Client: A tyrosine on one strand of my target sits amid the binding site, with acidic residues and the start of the chain around it. The target is a DUF2442 domain-containing protein from Selenomonas.

Target sequence: MLSIKINKVIPMDDMKLLVFFENGSVKQFDVGALSKDCPEFEVLRDPAIFQCVEVEPGGYGIAWNDELDCSEGELWENSIDISSK

The starting design is an 86-residue minibinder: PTPEEEAEMILEAIRKAGKAGVVPELREIFRGVLAVAGKPKSEREYALEILADQAYAALRAHGVPRVFRRKFMELLQRVKAEILAL

Modelled complex:
Amino acid sequence: MLSIKINKVIPMDDMKLLVFFENGSVKQFDVGALSKDCPEFEVLRDPAIFQCVEVEPGGYGIAWNDELDCSEGELWENSIDISSK
Amino acid sequence: PTPEEEAEMILEAIRKAGKAGVVPELREIFRGVLAVAGKPKSEREYALEILADQAYAALRAHGVPRVFRRKFMELLQRVKAEILAL
Repeated sequence: MLSIKINKVIPMDDMKLLVFFENGSVKQFDVGALSKDCPEFEVLRDPAIFQCVEVEPGGYGIAWNDELDCSEGELWENSIDISSK
Repeated sequence: PTPEEEAEMILEAIRKAGKAGVVPELREIFRGVLAVAGKPKSEREYALEILADQAYAALRAHGVPRVFRRKFMELLQRVKAEILAL
């Protein structure tokens, strides 16, 4: 089963990300909520770090630095679809 | 360096990081990527996507440090682009 790759990620206010998938889906991911369960992500409350987010080679995930990343599957399963008809 | 040489450098770094168990699988996948150039053009993109998915899954499942996962996937994407341009 082929994974759905990420085209683009845009950091938003309130520790949220706008994630654009190759199939046309657009989803919102709440990093703030993630940080409550995964303390290593708490550093992303610093906007200077949060805004450094990039899409990984081939669209397989996103990363802020060498220590913090999230795979395309995690984003697909844990984001809220905000695409409208 | 050639793509093969570059791949072996990355695989050696993965081995030294304590993740030697995944190295044979990644080597086989990379050889498979290079071999896609021998397939009909209509089959290449799908074959390359399957192989890249397999490589990423193996890198994640074995806990390969992100810096080496990124280098391996970067190399794969470059070779994929070269093959698709043929």

How should I read the comparisons?

Consultant: Every structure and every shift in binding here is computed from modelled interfaces, and none is measured. The binder lays helices 3 and 4 across that tyrosine, target Tyr60. Each round makes swaps in the running best and is judged against it.

Client: What does D53E do, in helix 3?

Consultant: It gives a predicted loss. Binder Asp53 rests against target Leu2 and Tyr60, hydrogen-bonds to Tyr60 and the Ser3 backbone, and forms a salt bridge with Lys5. Glutamate still reaches Ser3 and leans on Tyr60 but gives up the rest. With the charge unchanged, the extra carbon probably misplaces the carboxylate.

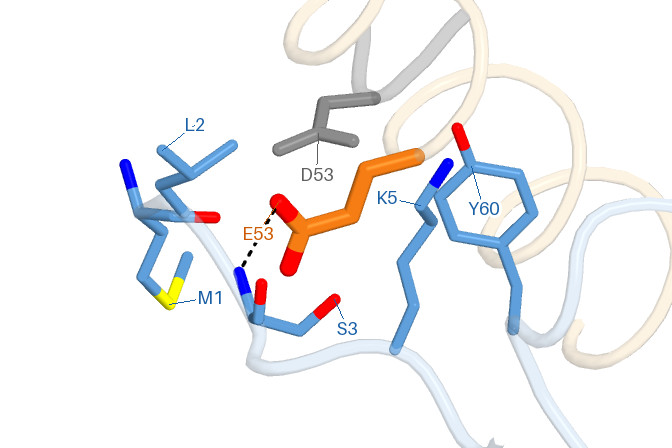
D53E, with the old side chain in gray, the new one in orange, and target residues including Leu2, Ser3, Lys5 and Tyr60 in blue. Each close-up shows one of several predicted models, with close polar atoms joined by dashes; only those that persist from model to model count as bonds in the text.

Client: And R70K, in helix 4?

Consultant: Computed binding holds level. Like arginine, lysine lies against target Pro57, and it adds a salt bridge to target Glu54. Exposed ion pairs often earn little because water competes for them, which may apply here. The binder keeps Arg70.

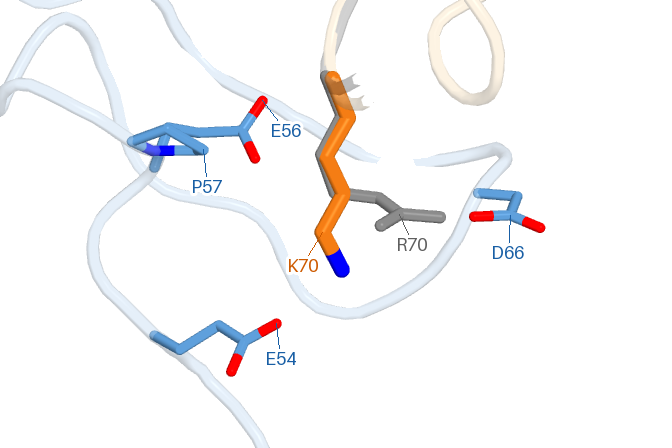
R70K beside target Glu54, Glu56, Pro57 and Asp66.

Client: How about its neighbor, R69H?

Consultant: That is predicted to destabilize the complex. Binder Arg69 pairs with target Asp69, and histidine, shorter and mostly neutral, seems a poor substitute. The variant cannot be placed reliably on the target, so its contacts are unknown.

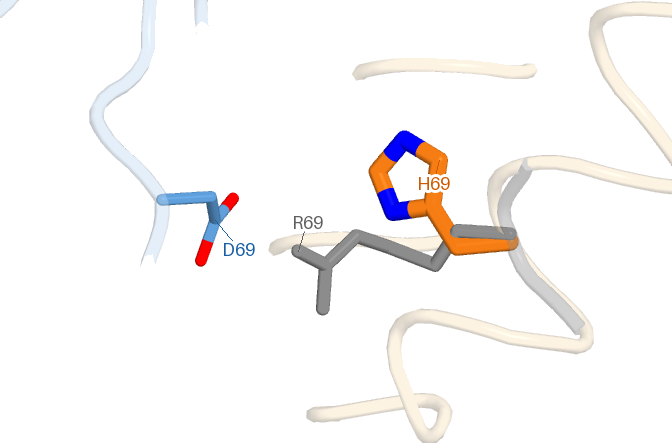
R69H laid onto the earlier design's pose, near target Asp69.

Client: What comes of Q77H, farther along helix 4?

Consultant: Computed binding goes down. Binder Gln77 lies over the target loop at Pro57 and Gly58. A rigid ring may fit there less easily than a flexible chain, but the modelled arrangement is too uncertain to show it.

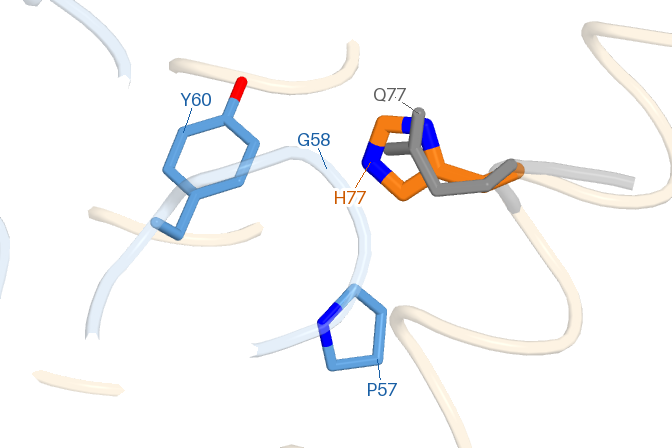
Q77H with target Pro57, Gly58 and Tyr60.

Client: What about R66D/R69E together?

Consultant: The predicted loss is large, and the starting design remains the running best. In helix 4, binder Arg66 bridges to target Glu56 and Asp66 and lies along Ala63 and Asn65, while binder Arg69 pairs with target Asp69. No trustworthy pose emerges for the variant. Acids facing this acidic patch would be expected to repel it, though the blame cannot be divided between the swaps.

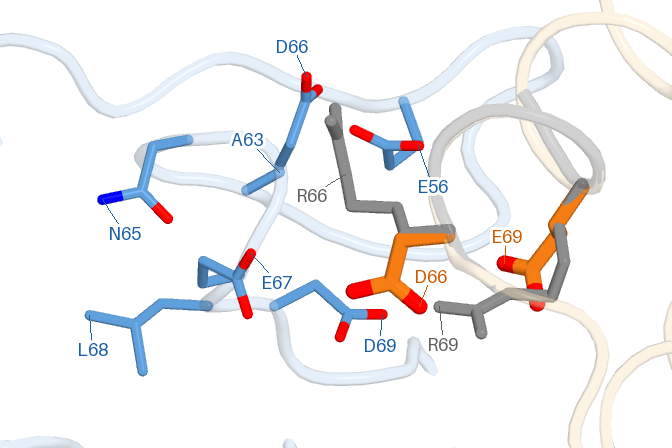
R66D/R69E laid onto the earlier design's pose, with target residues including Glu56, Asp66 and Asp69.

Client: How does V67K fare?

Consultant: It brings a predicted gain and joins the running best. Binder Val67, in helix 4, has no lasting contact with the target, and lysine only grazes target Asp66. So faint a contact explains little, but extra positive charge near the acidic patch may help at a distance.

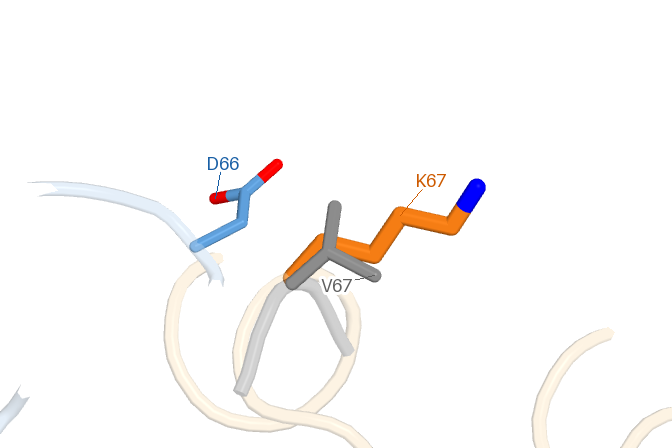
V67K near target Asp66.

Client: And Q77M?

Consultant: Computed binding goes up, so Met77 is carried forward with Lys67. Methionine covers target Pro57 and Gly58 as glutamine does. Elsewhere, binder Tyr56 picks up contact with target Glu72, and binder Glu49 loses its salt bridge to target Lys5. A flexible, nonpolar chain plausibly suits the proline ring better than either an amide or histidine.

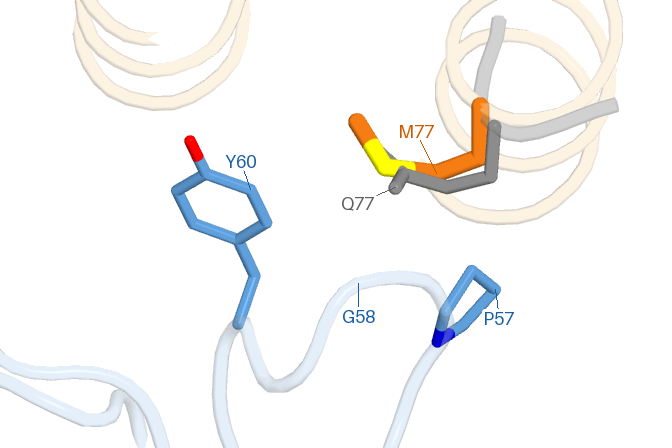
Q77M with target Pro57, Gly58 and Tyr60.

Client: What does D53E do on this background?

Consultant: It is predicted to destabilize the complex severely. Glutamate hydrogen-bonds to target Ser3 and touches Tyr60, but again surrenders Leu2, Lys5 and the hydrogen bonds to Tyr60. Binder Tyr56 also loses its hold on the target's Tyr60 backbone, Ser71 and Glu72. Binder Glu49 takes up target Lys5 and Tyr60, apparently without making up the difference.

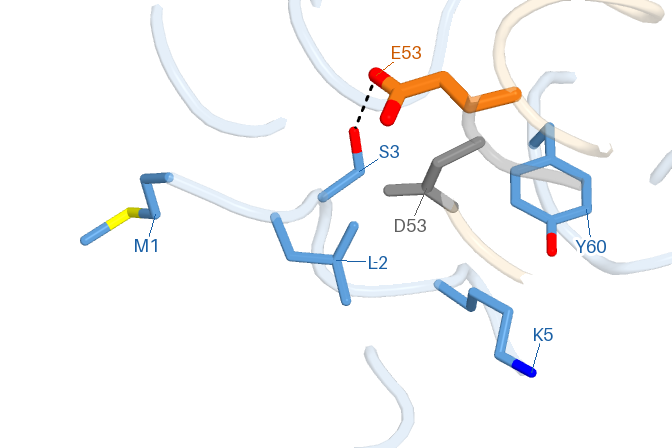
D53E among target Met1, Leu2, Ser3, Lys5 and Tyr60.

Client: What about E49D, in helix 3?

Consultant: The prediction is essentially unchanged, and the binder keeps Glu49. Either acid rests against target Leu2. A few helix 4 contacts drop away, including binder Met77 with target Pro57, at no evident cost. Length seems to matter little at this position.

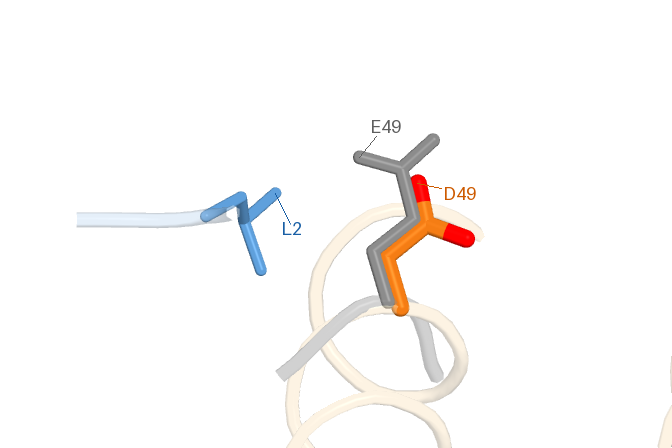
E49D next to target Leu2.

Client: And R69L?

Consultant: Computed binding goes down sharply. Leucine cannot replace the salt bridge to target Asp69 and finds no stable partner. Binder Arg66 also lets go of target Ala63 and its bridge to Asp66, although binder Arg70 pairs with that aspartate instead. Taken with the histidine result, this suggests that the position needs a long, positive side chain.

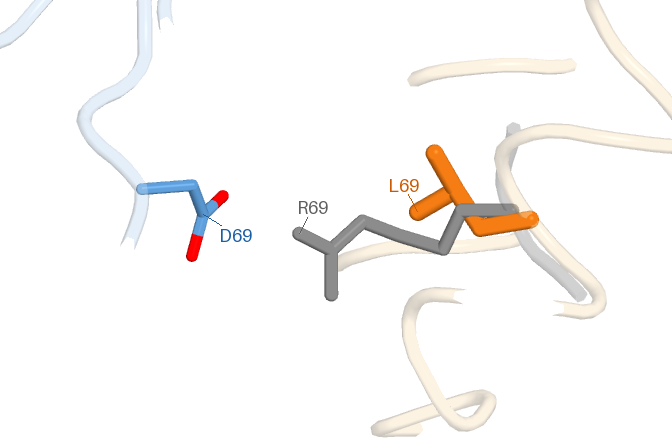
R69L opposite target Asp69.

Client: What happens with D53N/E74P?

Consultant: They produce a large predicted loss, with no dependable pose to inspect. Asparagine removes the charge that binder Asp53 offers target Lys5. Proline replaces binder Glu74, which touches target Pro57, and could distort helix 4 because it lacks a backbone amide hydrogen. Either or both could be responsible.

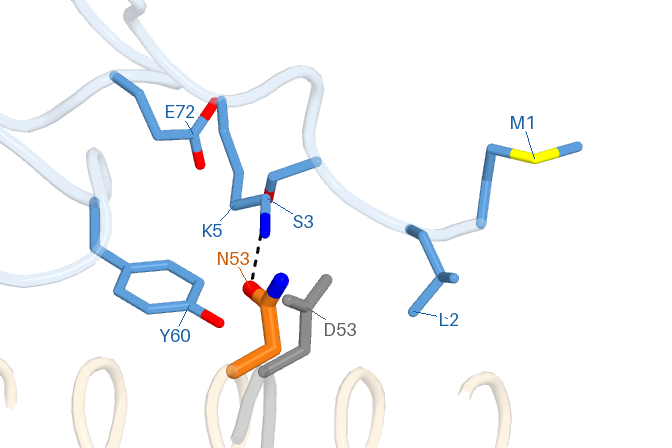
D53N with target residues including Ser3, Lys5, Tyr60 and Glu72.

Client: How does E49V compare?

Consultant: It is predicted to destabilize the complex greatly. Valine still touches target Leu2, and only the contact between binder Tyr56 and target Glu72 disappears, so the contacts hardly explain the size of the drop. Since aspartate is tolerated, negative charge near target Lys5 may matter even without a direct bridge.

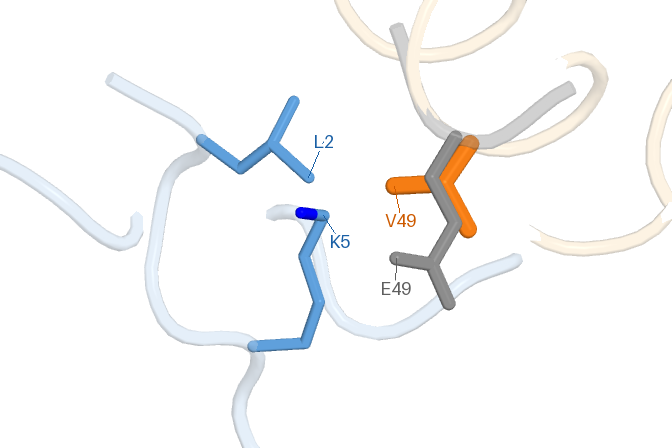
E49V beside target Leu2 and Lys5.

Client: What about Y56N/E74Q?

Consultant: The pair is predicted to stabilize the complex, and both swaps enter the running best. In helix 3, binder Tyr56 lies against target Tyr60, Ser71 and Glu72 and hydrogen-bonds to the Tyr60 backbone. Asparagine stays against Tyr60 and hydrogen-bonds to Glu72 instead. Binder Gln74 touches target Pro57 just as glutamate does.

Nearby, binder Glu49 regains its bridge to target Lys5, and binder Asp53 adds a hydrogen bond to target Ser3. The smaller residue may let helix 3 settle better, but this round alone cannot separate the swaps.

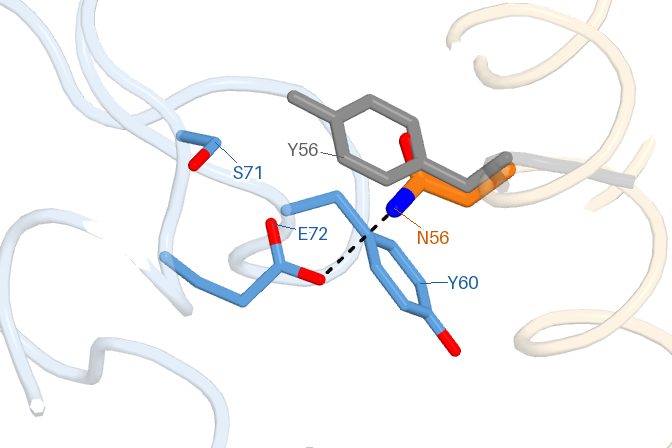
Y56N with target Tyr60, Ser71 and Glu72.

Client: And E45K/A52V, both in helix 3?

Consultant: Computed binding stays about where it is, so neither is kept. Binder position 45 has no consistent target contact with either residue, and valine meets target Tyr60 as binder Ala52 does. Binder Glu49 loses its hold on target Lys5. The pair looks tolerated, though opposing effects could be cancelling.

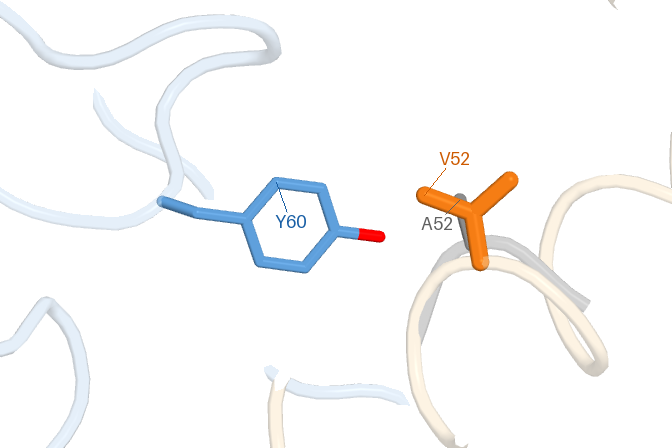
A52V beside target Tyr60.

Client: What does the reversal Q74E do?

Consultant: It makes no appreciable predicted difference, and the binder keeps Gln74. Amide and acid both lie against target Pro57. This variant retains Asn56 without its companion swap, so the earlier predicted gain appears to come mainly from Y56N.

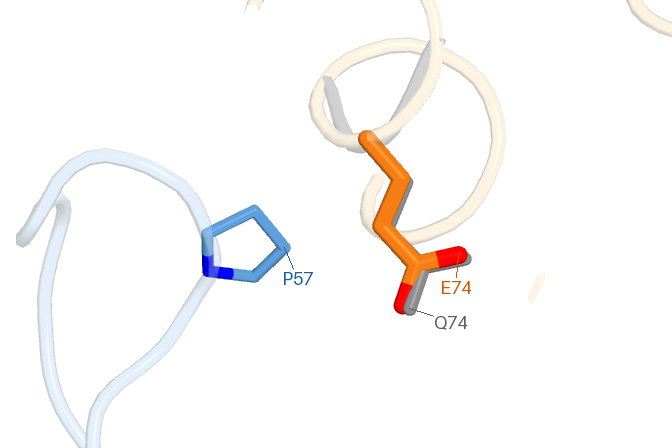
Q74E next to target Pro57.

Client: How about D53Y?

Consultant: That is a large predicted loss. Tyrosine spreads over target Met1, Leu2 and Ser3 and bonds to the Met1 backbone, but forfeits the Lys5 salt bridge and the side-chain hydrogen bonds to Ser3 and Tyr60. Binder Tyr46 leaves target Leu2, and binder Lys80 comes close to the like-charged target Lys5. Added bulk seems unable to replace aspartate's polar network.

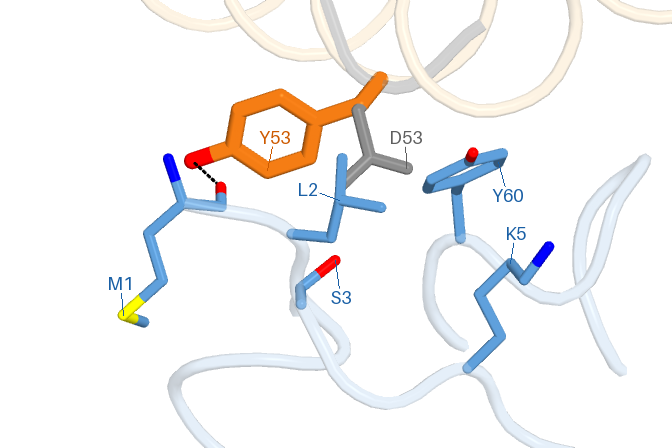
D53Y among target Met1, Leu2, Ser3, Lys5 and Tyr60.

Client: And Y46R, in helix 3?

Consultant: The predicted effect is neutral, leaving the running best as it is. Binder Tyr46 sits against target Leu2, whereas arginine only brushes it, which suggests that this ring contributes little.

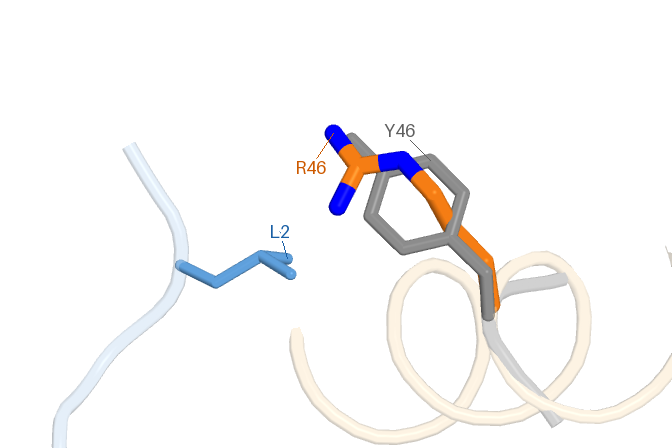
Y46R near target Leu2.

Client: Which design ranks highest overall?

Consultant: The one carrying Y56N/V67K/E74Q/Q77M. It shows a large predicted gain over the start, and its interface is modelled with confidence.

Its sequence is: PTPEEEAEMILEAIRKAGKAGVVPELREIFRGVLAVAGKPKSEREYALEILADQANAALRAHGVPRKFRRKFMQLLMRVKAEILAL

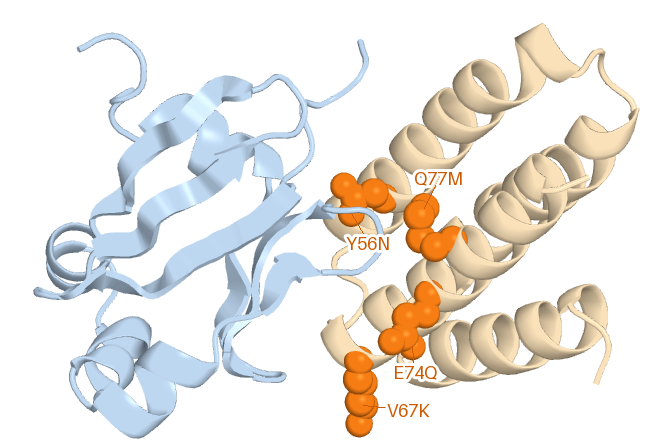
The whole final complex, with the target in pale blue, the binder in pale orange and the side chains of Y56N/V67K/E74Q/Q77M as orange spheres.

Client: So what does this target want from a binder?

Consultant: The predictions favor an aspartate at binder position 53, sized to engage target Ser3, Lys5 and Tyr60 together, with an acid of either length at binder position 49. On helix 4 they favor positive charge: binder Arg69 facing target Asp69, binder Arg66 between target Glu56 and Asp66, and binder Lys67 close by. The case for Arg66 rests mainly on its contacts, since it is never swapped alone.

They also favor a small, polar asparagine at binder position 56, reaching target Glu72, and a flexible, nonpolar methionine at binder position 77, over target Pro57 and Gly58. Binder positions 45, 46, 52, 70 and 74 appear more forgiving. The changes to avoid are longer or bulkier residues at 53, valine at 49, histidine at 77, losing the positive charge at 69, and acids aimed at the target's acidic patch.